A nanobody against a DsrE/DsrF-like protein

The target is a DsrE/DsrF-like family protein from Psittacicella: MKLFIFRHSALSFQIQENLLRLEVYIQSLIASGQEPKEKVLVFVENLALPLVINQNVLEFSHQVRLVALKFQELIRKYNIEMICCSRSLLEWGYATEWVVLPEDKIGVHDLFNSEKYNIEQIFV

The starting binder is a nanobody, numbered sequentially along its chain: EVQLVESGGGLVEAGGSLRLSCVASGLTSSLKIMAWFRQVPGQEREFVSHIALKSGATYYADSVKGRFTISRDNAKNAMYLQMNELKPDDTAVYYCAAVRSLFGPLLSEERYDFWGQGTQVTVSS

Folding the sequences together gives this model.
């Protein structure tokens, strides 16, 4: 699997580049007849936390909300596995109930060394 | 400009209850989060709870979870803290705080732009 880590502000150039890499890779998998859910893992931490927050719970700026909704729709459309950093949530004062993920997808992980995911490459 | 005024502090026996109020005035329409902090003399302000004003979503420090309940009344520009099962360790000056942005660590006092004068809560054993 390829791991995509989102840790920069939703409005940053780094987030835009990493989102583009993710979209391009997903399209390449589809073109080759592969399932994106089997090849892609997403991890969200730090300044990228607004990307995984239920937009009805916290009122982010319009620009942040648009990026977050586009991101969440991409994940949902292709059934991508996404994990949210629990330490980042604690440091920011965000409740785990505000995240659009089930509780077992919220944690602190060494995804590079995880036996579960078999990570081949990391994008940040 | 935003002004915050706390009330409802006082002396209470351990195991008792108090309700704190904070009323916001001035340019309040842009406020996103209101919070309670508390301070014991000689210590930094400690986060207690915050509430997202639009949705009503709440967050609590572990030390008060299950005992304290934060709420708001947007029509009155008010925030409340219901404090139940009070302990001597809850003795502090309680401060109301507010901020216009959801970005950054909301547990940190540096994040908040507006502060009240504080109200004393004293819990006797």
């Amino acid at each position: 699997m390829k791991l995509f880590i989102f840790r920069h502000s939703a409005l940053s150039f780094q987030i835009q580049e990493n989102l583009l890499r993710l979209e391009v890779y997903i399209q390449s998998l589809i073109a080759s007849g592969q399932e994106p859910k089997e090849k892609v893992l997403v991890f969200v931490e730090n300044l990228a936390l607004p990307l995984v927050i239920n937009q009805n719970v916290l009122e982010f700026s319009h620009q942040v909300r648009l990026v977050a909704l586009k991101f969440q729709e991409l994940i949902r459309k292709y059934n991508i596995e996404m994990i949210c950093c629990s330490r980042s949530l604690l440091e920011w004062g965000y409740a785990t109930e505000w995240v659009v993920l089930p509780e077992d997808k919220i944690g602190v992980h060494d995804l590079f060394n995880s036996e579960k995911y078999n990570i081949e490459q990391i994008f940040v | 400009e935003v002004q915050l005024v706390e009330s409802g502090g006082g002396l209470v026996e351990a195991g008792g209850s108090l309700r704190l109020s904070c009323v916001a005035s001035g340019l309040t329409s842009s406020l996103k989060i209101m919070a309670w902090f508390r301070q014991v003399p000689g210590q930094e302000r400690e986060f207690v709870s915050h509430i997202a004003l639009k949705s009503g979503a709440t967050y609590y420090a572990d030390s008060v979870k299950g005992r304290f309940t934060i709420s708001r009344d947007n029509a009155k520009n008010a925030m409340y803290l219901q404090m139940n099962e009070l302990k001597p360790d809850d003795t502090a000056v309680y401060y109301c705080a507010a901020v216009r942005s959801l970005f950054g660590p909301l547990l940190s006092e540096e994040r908040y732009d507006f502060w009240g004068q504080g109200t004393q809560v004293t819990v006797s054993s």

All structures and effects on binding described here are a computer model's estimates, and none has been measured.

1. The binder's Tyr59, in CDR2, lies against the target's Gly93, Tyr94, Ala95 and Trp98. Would the Tyr59Phe variant be a stronger or a weaker candidate for binding? Stronger, the model suggests. Phenylalanine keeps the same partners, so the contacts alone do not explain the gain, though this largely nonpolar patch may suit a ring without a hydroxyl. The variant becomes the template, the best design so far and the base for further swaps.

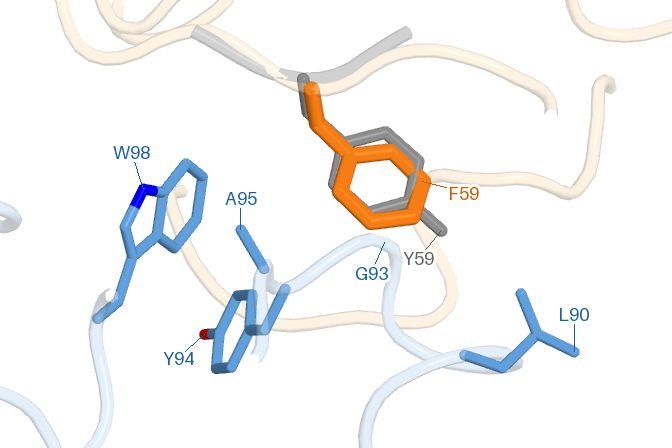
Tyr59Phe beside the target's Gly93, Tyr94, Ala95 and Trp98, with the old side chain gray, the new one orange and target residues blue. Each close-up shows one of several predicted models, with close polar atoms joined by dashes; the description keeps to bonds found in a majority of the models.

2. Ala52, in the binder's CDR2, only grazes the target's Leu58. Which word fits the predicted binding of Ala52Val, stronger or weaker? Stronger. Valine rests properly against Leu58, probably filling a hydrophobic gap that alanine left open. The binder's Lys54 stops nestling against the target's Glu59 but keeps its salt bridge to it. Val52 joins the template.

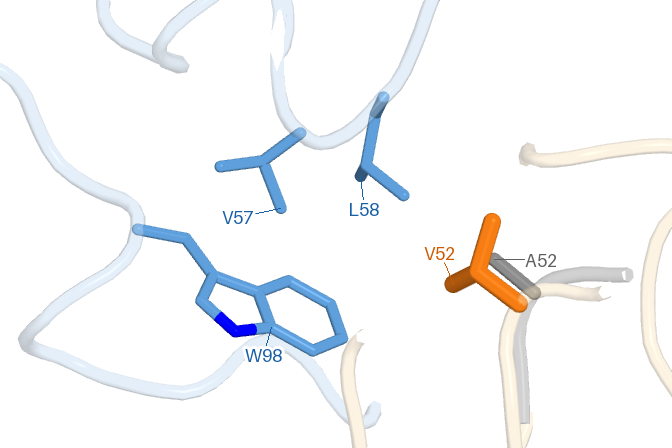
Ala52Val with the target's Val57, Leu58 and Trp98.

3. In CDR2, Ser55 touches the target's Val57 and hydrogen-bonds to its backbone, while Ala57 meets the target's Trp98. In CDR3, Leu106 leans on the target's Tyr94 and makes a backbone-to-backbone hydrogen bond with Trp92. Is a variant with Ser55Tyr, Ala57Leu and Leu106Gln expected to bind at least as well as the template? No, it falls far short. The model cannot place it on the target with confidence. Crowding in CDR2 or the loss of a nonpolar side chain at 106 could be responsible, but the swaps cannot be judged separately.

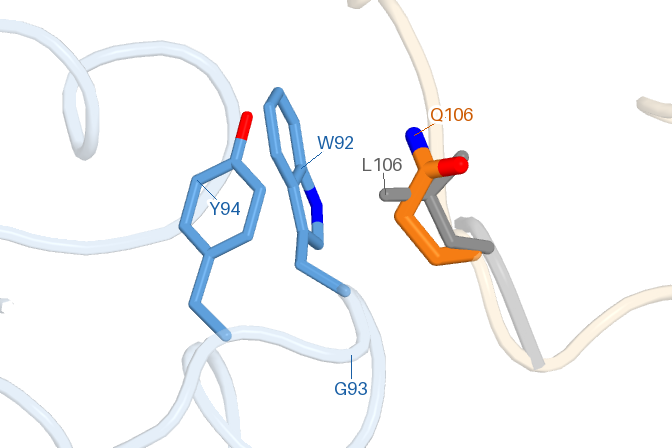
Leu106Gln, overlaid on the template's pose, near the target's Trp92, Gly93 and Tyr94.

4. Leu102, in CDR3, sits against the target's Leu58, Glu59 and Phe60, and its backbone hydrogen-bonds to Tyr94. Does Leu102Met help or hurt predicted binding? It hurts. Methionine keeps the hydrogen bond and still reaches Leu58 and Glu59, but loses Phe60. A slender, flexible chain probably fills this spot less well than branched leucine.

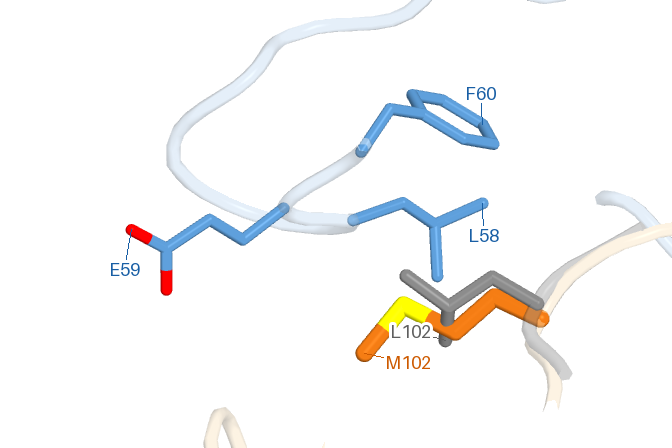
Leu102Met with the target's Leu58, Glu59 and Phe60.

5. The binder's Lys54 forms a salt bridge with the target's Glu59, Phe59 covers the target's Gly93 to Ala95, and Leu106 pairs its backbone with Trp92 while touching Tyr94. Do Lys54Ser, Phe59Ile and Leu106Pro together strengthen binding in the model? No, it gets much weaker, and no reliable pose emerges. Serine has no charge, isoleucine has no flat ring, and proline cannot donate a backbone hydrogen bond. Any of these losses might contribute.

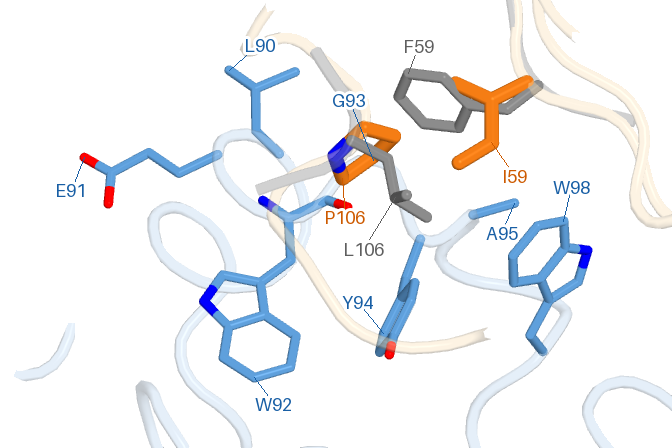
Phe59Ile and Leu106Pro, overlaid on the template's pose, beside the target's Leu90 to Ala95 and Trp98.

6. Gly104, in CDR3, brushes the target's Trp92 and Tyr94. Would Gly104Glu make a stronger or a weaker candidate? Weaker, by prediction. Glutamate only skims Trp92, and the contacts around it shift. The binder's Val52, Pro105 and Leu107 pick up the target's Trp98, Trp92 and Glu91 respectively, but Leu102 loses Glu59, and Phe103 loses Pro50 and Phe60. A side chain here seems to disturb how the loop sits.

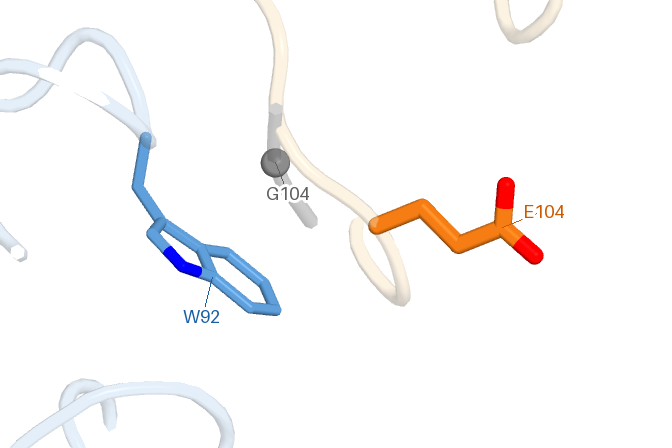
Gly104Glu next to the target's Trp92.

7. Gly104Ser puts a small, uncharged side chain on that same glycine, at the fringe of the target's Trp92 and Tyr94. Is the computed binding stronger or weaker? Much weaker. Serine hardly meets Trp92. The binder's Pro105 gains contact with that tryptophan while Phe103 loses it, and Leu102 again leaves the target's Glu59. Since even serine is costly, the loop may need a backbone shape that glycine adopts most easily.

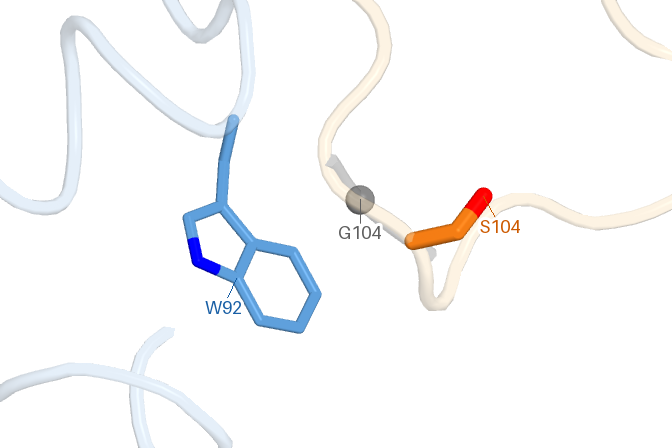
Gly104Ser next to the target's Trp92.

8. Pro105, the next residue in CDR3, has only glancing contact with the target's Glu91 and Trp92. Does Pro105Leu at least match the template's predicted binding? No, it misses by a wide margin, and its position on the target becomes uncertain. Proline contributes little surface, so its value probably lies in stiffening the loop between neighbors that do grip the target.

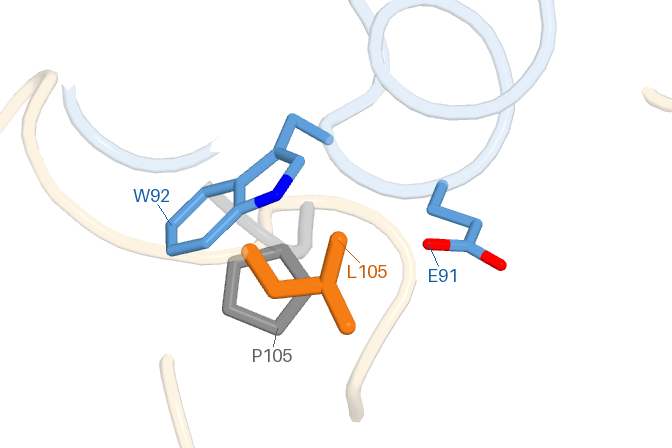
Pro105Leu with the target's Glu91 and Trp92.

9. The ring of the binder's Phe59 lies over the target's Gly93, Tyr94 and Ala95. Is Phe59Arg expected to help or hurt binding? It hurts badly, leaving no trustworthy pose. A long, charged side chain is presumably a poor substitute for a flat ring on this uncharged stretch.

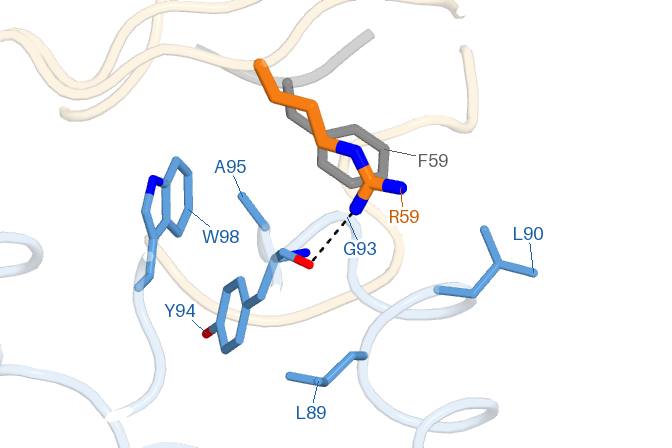
Phe59Arg among the target's Leu89, Leu90, Gly93, Tyr94, Ala95 and Trp98.

10. Ser55, in CDR2, both touches the target's Val57 and hydrogen-bonds to its backbone. Does Ser55Ile strengthen predicted binding? No, it weakens it greatly. Isoleucine still meets Val57 but has no hydroxyl, and the hydrogen bond disappears. The binder's Phe103 also trades the target's Phe60 for Leu47. The missing bond is a likely cause, perhaps aggravated by the extra bulk.

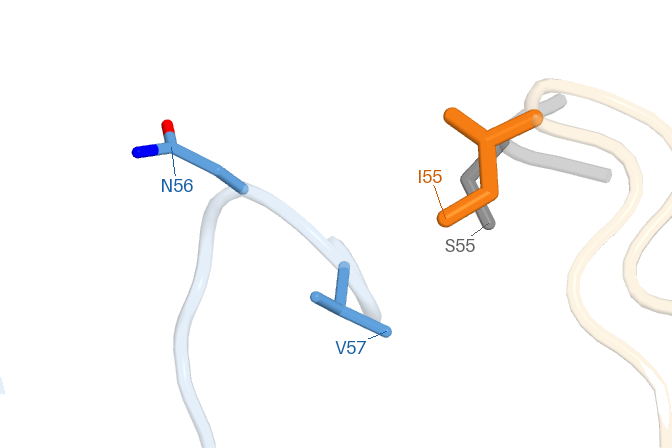
Ser55Ile with the target's Asn56 and Val57.

11. Ser55 holds the target's Val57 as before, its CDR2 neighbor Thr58 grazes the target's Ala95 and Trp98, and Phe103 in CDR3 sits against the target's Pro50, Phe60 and Trp92. Would combining Ser55Thr, Thr58Glu and Phe103Tyr give a stronger or a weaker candidate? Stronger, according to the model. Thr55 preserves the contact and hydrogen bond with Val57, Glu58 just brushes Trp98, and Tyr103 keeps phenylalanine's partners. The binder's Lys54 also settles back against the target's Glu59. The useful hydroxyl at 55 and the ring at 103 both survive, but no single swap can be credited with the gain. All three enter the template.

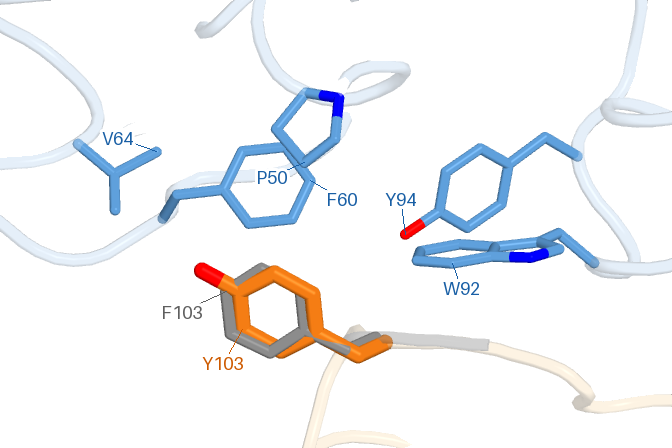
Phe103Tyr with the target's Pro50, Phe60, Val64, Trp92 and Tyr94.

12. In CDR3, Leu102 contacts the target's Leu58 to Phe60 and bonds to Tyr94, Tyr103 meets Pro50, Phe60 and Trp92, and Gly104 skims Trp92 and Tyr94. With Leu102Met, Tyr103Phe and Gly104Trp, is predicted binding stronger or weaker? Far weaker, and the model finds no convincing placement. Methionine at 102 and side chains at 104 have already proved costly alone, which makes them suspects, but this trial cannot divide the blame.

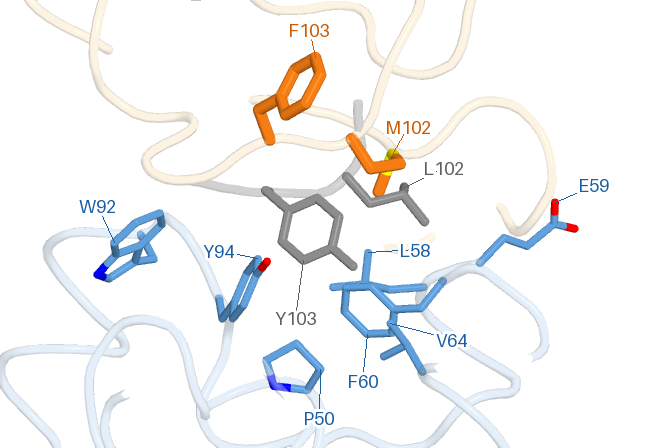
Tyr103Phe and Leu102Met with the target's Pro50, Leu58, Glu59, Phe60, Val64, Trp92 and Tyr94.

13. Arg111, later in CDR3, makes no lasting contact with the target. Is Arg111Gly expected to bind at least as well as the template? No, it falls short. Glycine makes no steady contact either, yet the interface rearranges. The binder's Lys32 gains a hydrogen bond to the backbone of the target's Glu59, Ile33 reaches Leu58, and Val52 reaches Trp98. Meanwhile Lys54 rests less closely on Glu59, Phe59 leaves Trp98, and Leu102 loses its hydrogen bond to Tyr94. The effect looks indirect, possibly arising from a looser CDR3.

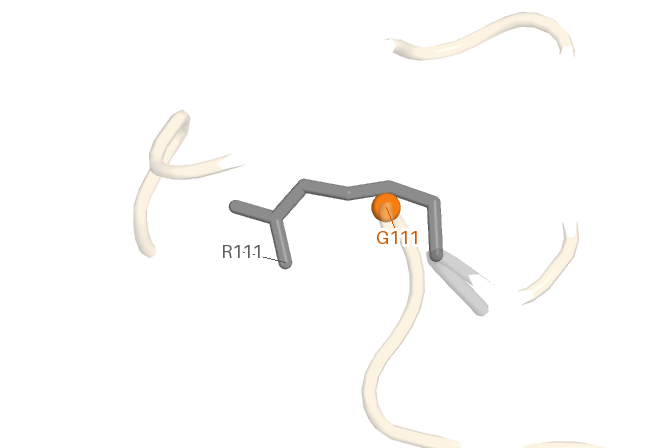
Arg111Gly, with no target residue near enough to be drawn.

14. Gly104Trp now comes alone, replacing the glycine that lightly touches the target's Trp92 and Tyr94. Does it help or hurt computed binding? It hurts greatly. Despite its size, the new ring only grazes Trp92. The binder's Pro105 gains contact with Trp92, but His50 parts from the target's Trp98, Tyr103 from Trp92, and Leu106 from Tyr94. Small, acidic and bulky replacements have all fared worse, which points to a need for glycine itself.

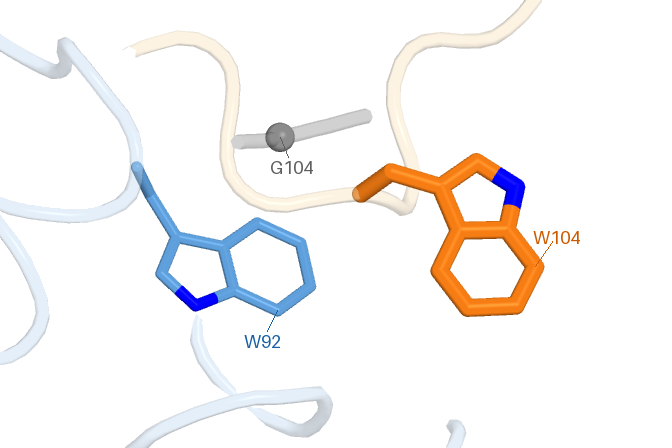
Gly104Trp next to the target's Trp92.

15. Thr55, in CDR2, lies against the target's Val57 and hydrogen-bonds to its backbone. Does Thr55Val strengthen binding in the model? No, binding gets weaker. Valine keeps the contact but loses the bond. It has nearly threonine's shape, with a methyl in place of the hydroxyl, so this is good evidence that the hydroxyl matters, as the isoleucine trial also suggested.

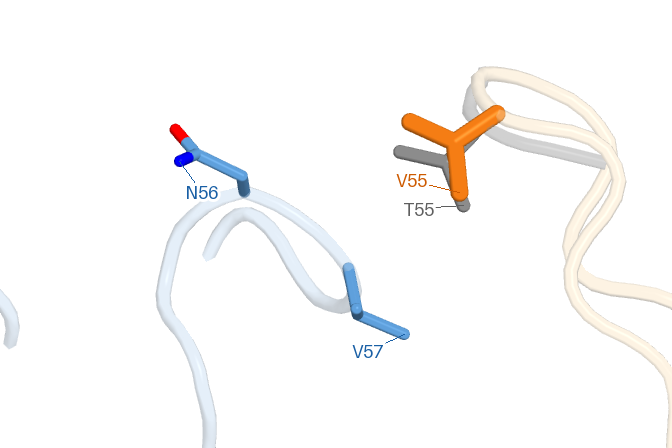
Thr55Val with the target's Asn56 and Val57.

16. The binder's Tyr103 rests among the target's Pro50, Phe60 and Trp92. Would Tyr103Ser be a stronger or a weaker candidate? Weaker, the prediction says. Serine makes only faint contact with the target's Leu47 and Trp92. The binder's Phe59 gains Leu90 and Pro105 gains Trp92, but Lys54 eases away from Glu59, and Leu102 loses its hydrogen bond to Tyr94. A hydroxyl without the ring apparently cannot fill this hydrophobic site.

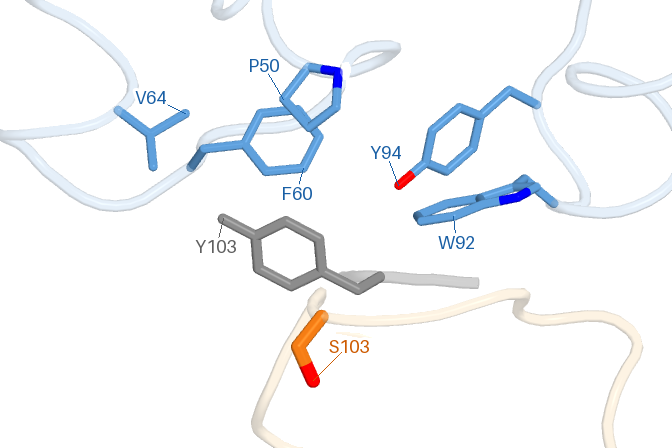
Tyr103Ser with the target's Pro50, Phe60, Val64, Trp92 and Tyr94.

17. Tyr103Gly removes altogether the side chain that meets the target's Pro50, Phe60 and Trp92. Is the expected binding stronger or weaker? Weaker. Glycine merely skims the target's Phe60, Trp92 and Tyr94. The binder's Pro105 again picks up Trp92, while Phe59 loses Trp98. As with serine, the likely cost is the space the ring leaves empty.

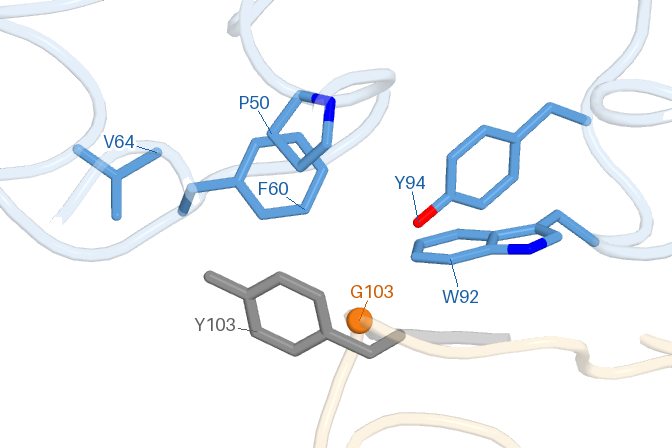
Tyr103Gly with the target's Pro50, Phe60, Val64, Trp92 and Tyr94.

18. The binder's Leu102 spans the target's Leu58, Glu59 and Phe60, with a backbone hydrogen bond to Tyr94. Is Leu102Tyr predicted to bind at least as well as the template? Yes, it roughly matches it. Tyrosine keeps all these interactions, including the Phe60 contact that methionine lost, so covering this stretch may matter more than whether the side chain is aromatic. With no clear gain, the template keeps leucine.

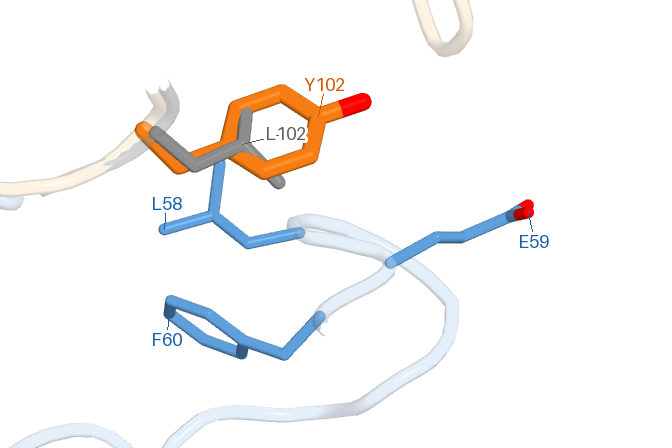
Leu102Tyr with the target's Leu58, Glu59 and Phe60.

The best design overall comes from trial 11 and carries Ala52Val, Ser55Thr, Thr58Glu, Tyr59Phe and Phe103Tyr. It is predicted to bind far better than the starting nanobody, with moderate confidence in the modelled interface.

Its sequence is: EVQLVESGGGLVEAGGSLRLSCVASGLTSSLKIMAWFRQVPGQEREFVSHIVLKTGAEFYADSVKGRFTISRDNAKNAMYLQMNELKPDDTAVYYCAAVRSLYGPLLSEERYDFWGQGTQVTVSS

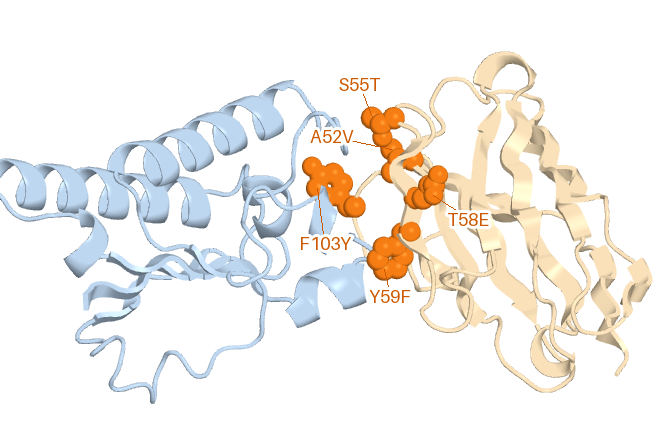
The whole final complex, with the target pale blue, the binder pale orange and the side chains that differ from the start as orange spheres.

The predictions favor a binder that grips two stretches of the target, Val57 to Phe60 and Trp92 to Trp98, using mostly nonpolar side chains and a few well-placed polar bonds. In CDR2, they favor valine at 52 against the target's Leu58, a small hydroxyl-bearing residue at 55 for the backbone of Val57, and phenylalanine at 59 over Gly93 to Ala95 and Trp98. The best design also keeps His50 bonded to the backbone of the target's Gly93, Lys54 paired with Glu59, and Ala57 against Trp98, though none of these was changed alone.

In CDR3, the predictions favor leucine or tyrosine at 102, reaching the target's Phe60, and an aromatic ring at 103 among Pro50, Phe60 and Trp92. Leu106, also never changed alone, pairs its backbone with the target's Trp92 and leans on Tyr94. The model disfavors purely nonpolar side chains at 55, arginine at 59, methionine at 102 and tiny residues at 103. It also favors keeping Gly104, Pro105 and Arg111, which touch the target little or not at all but probably hold the loop in shape.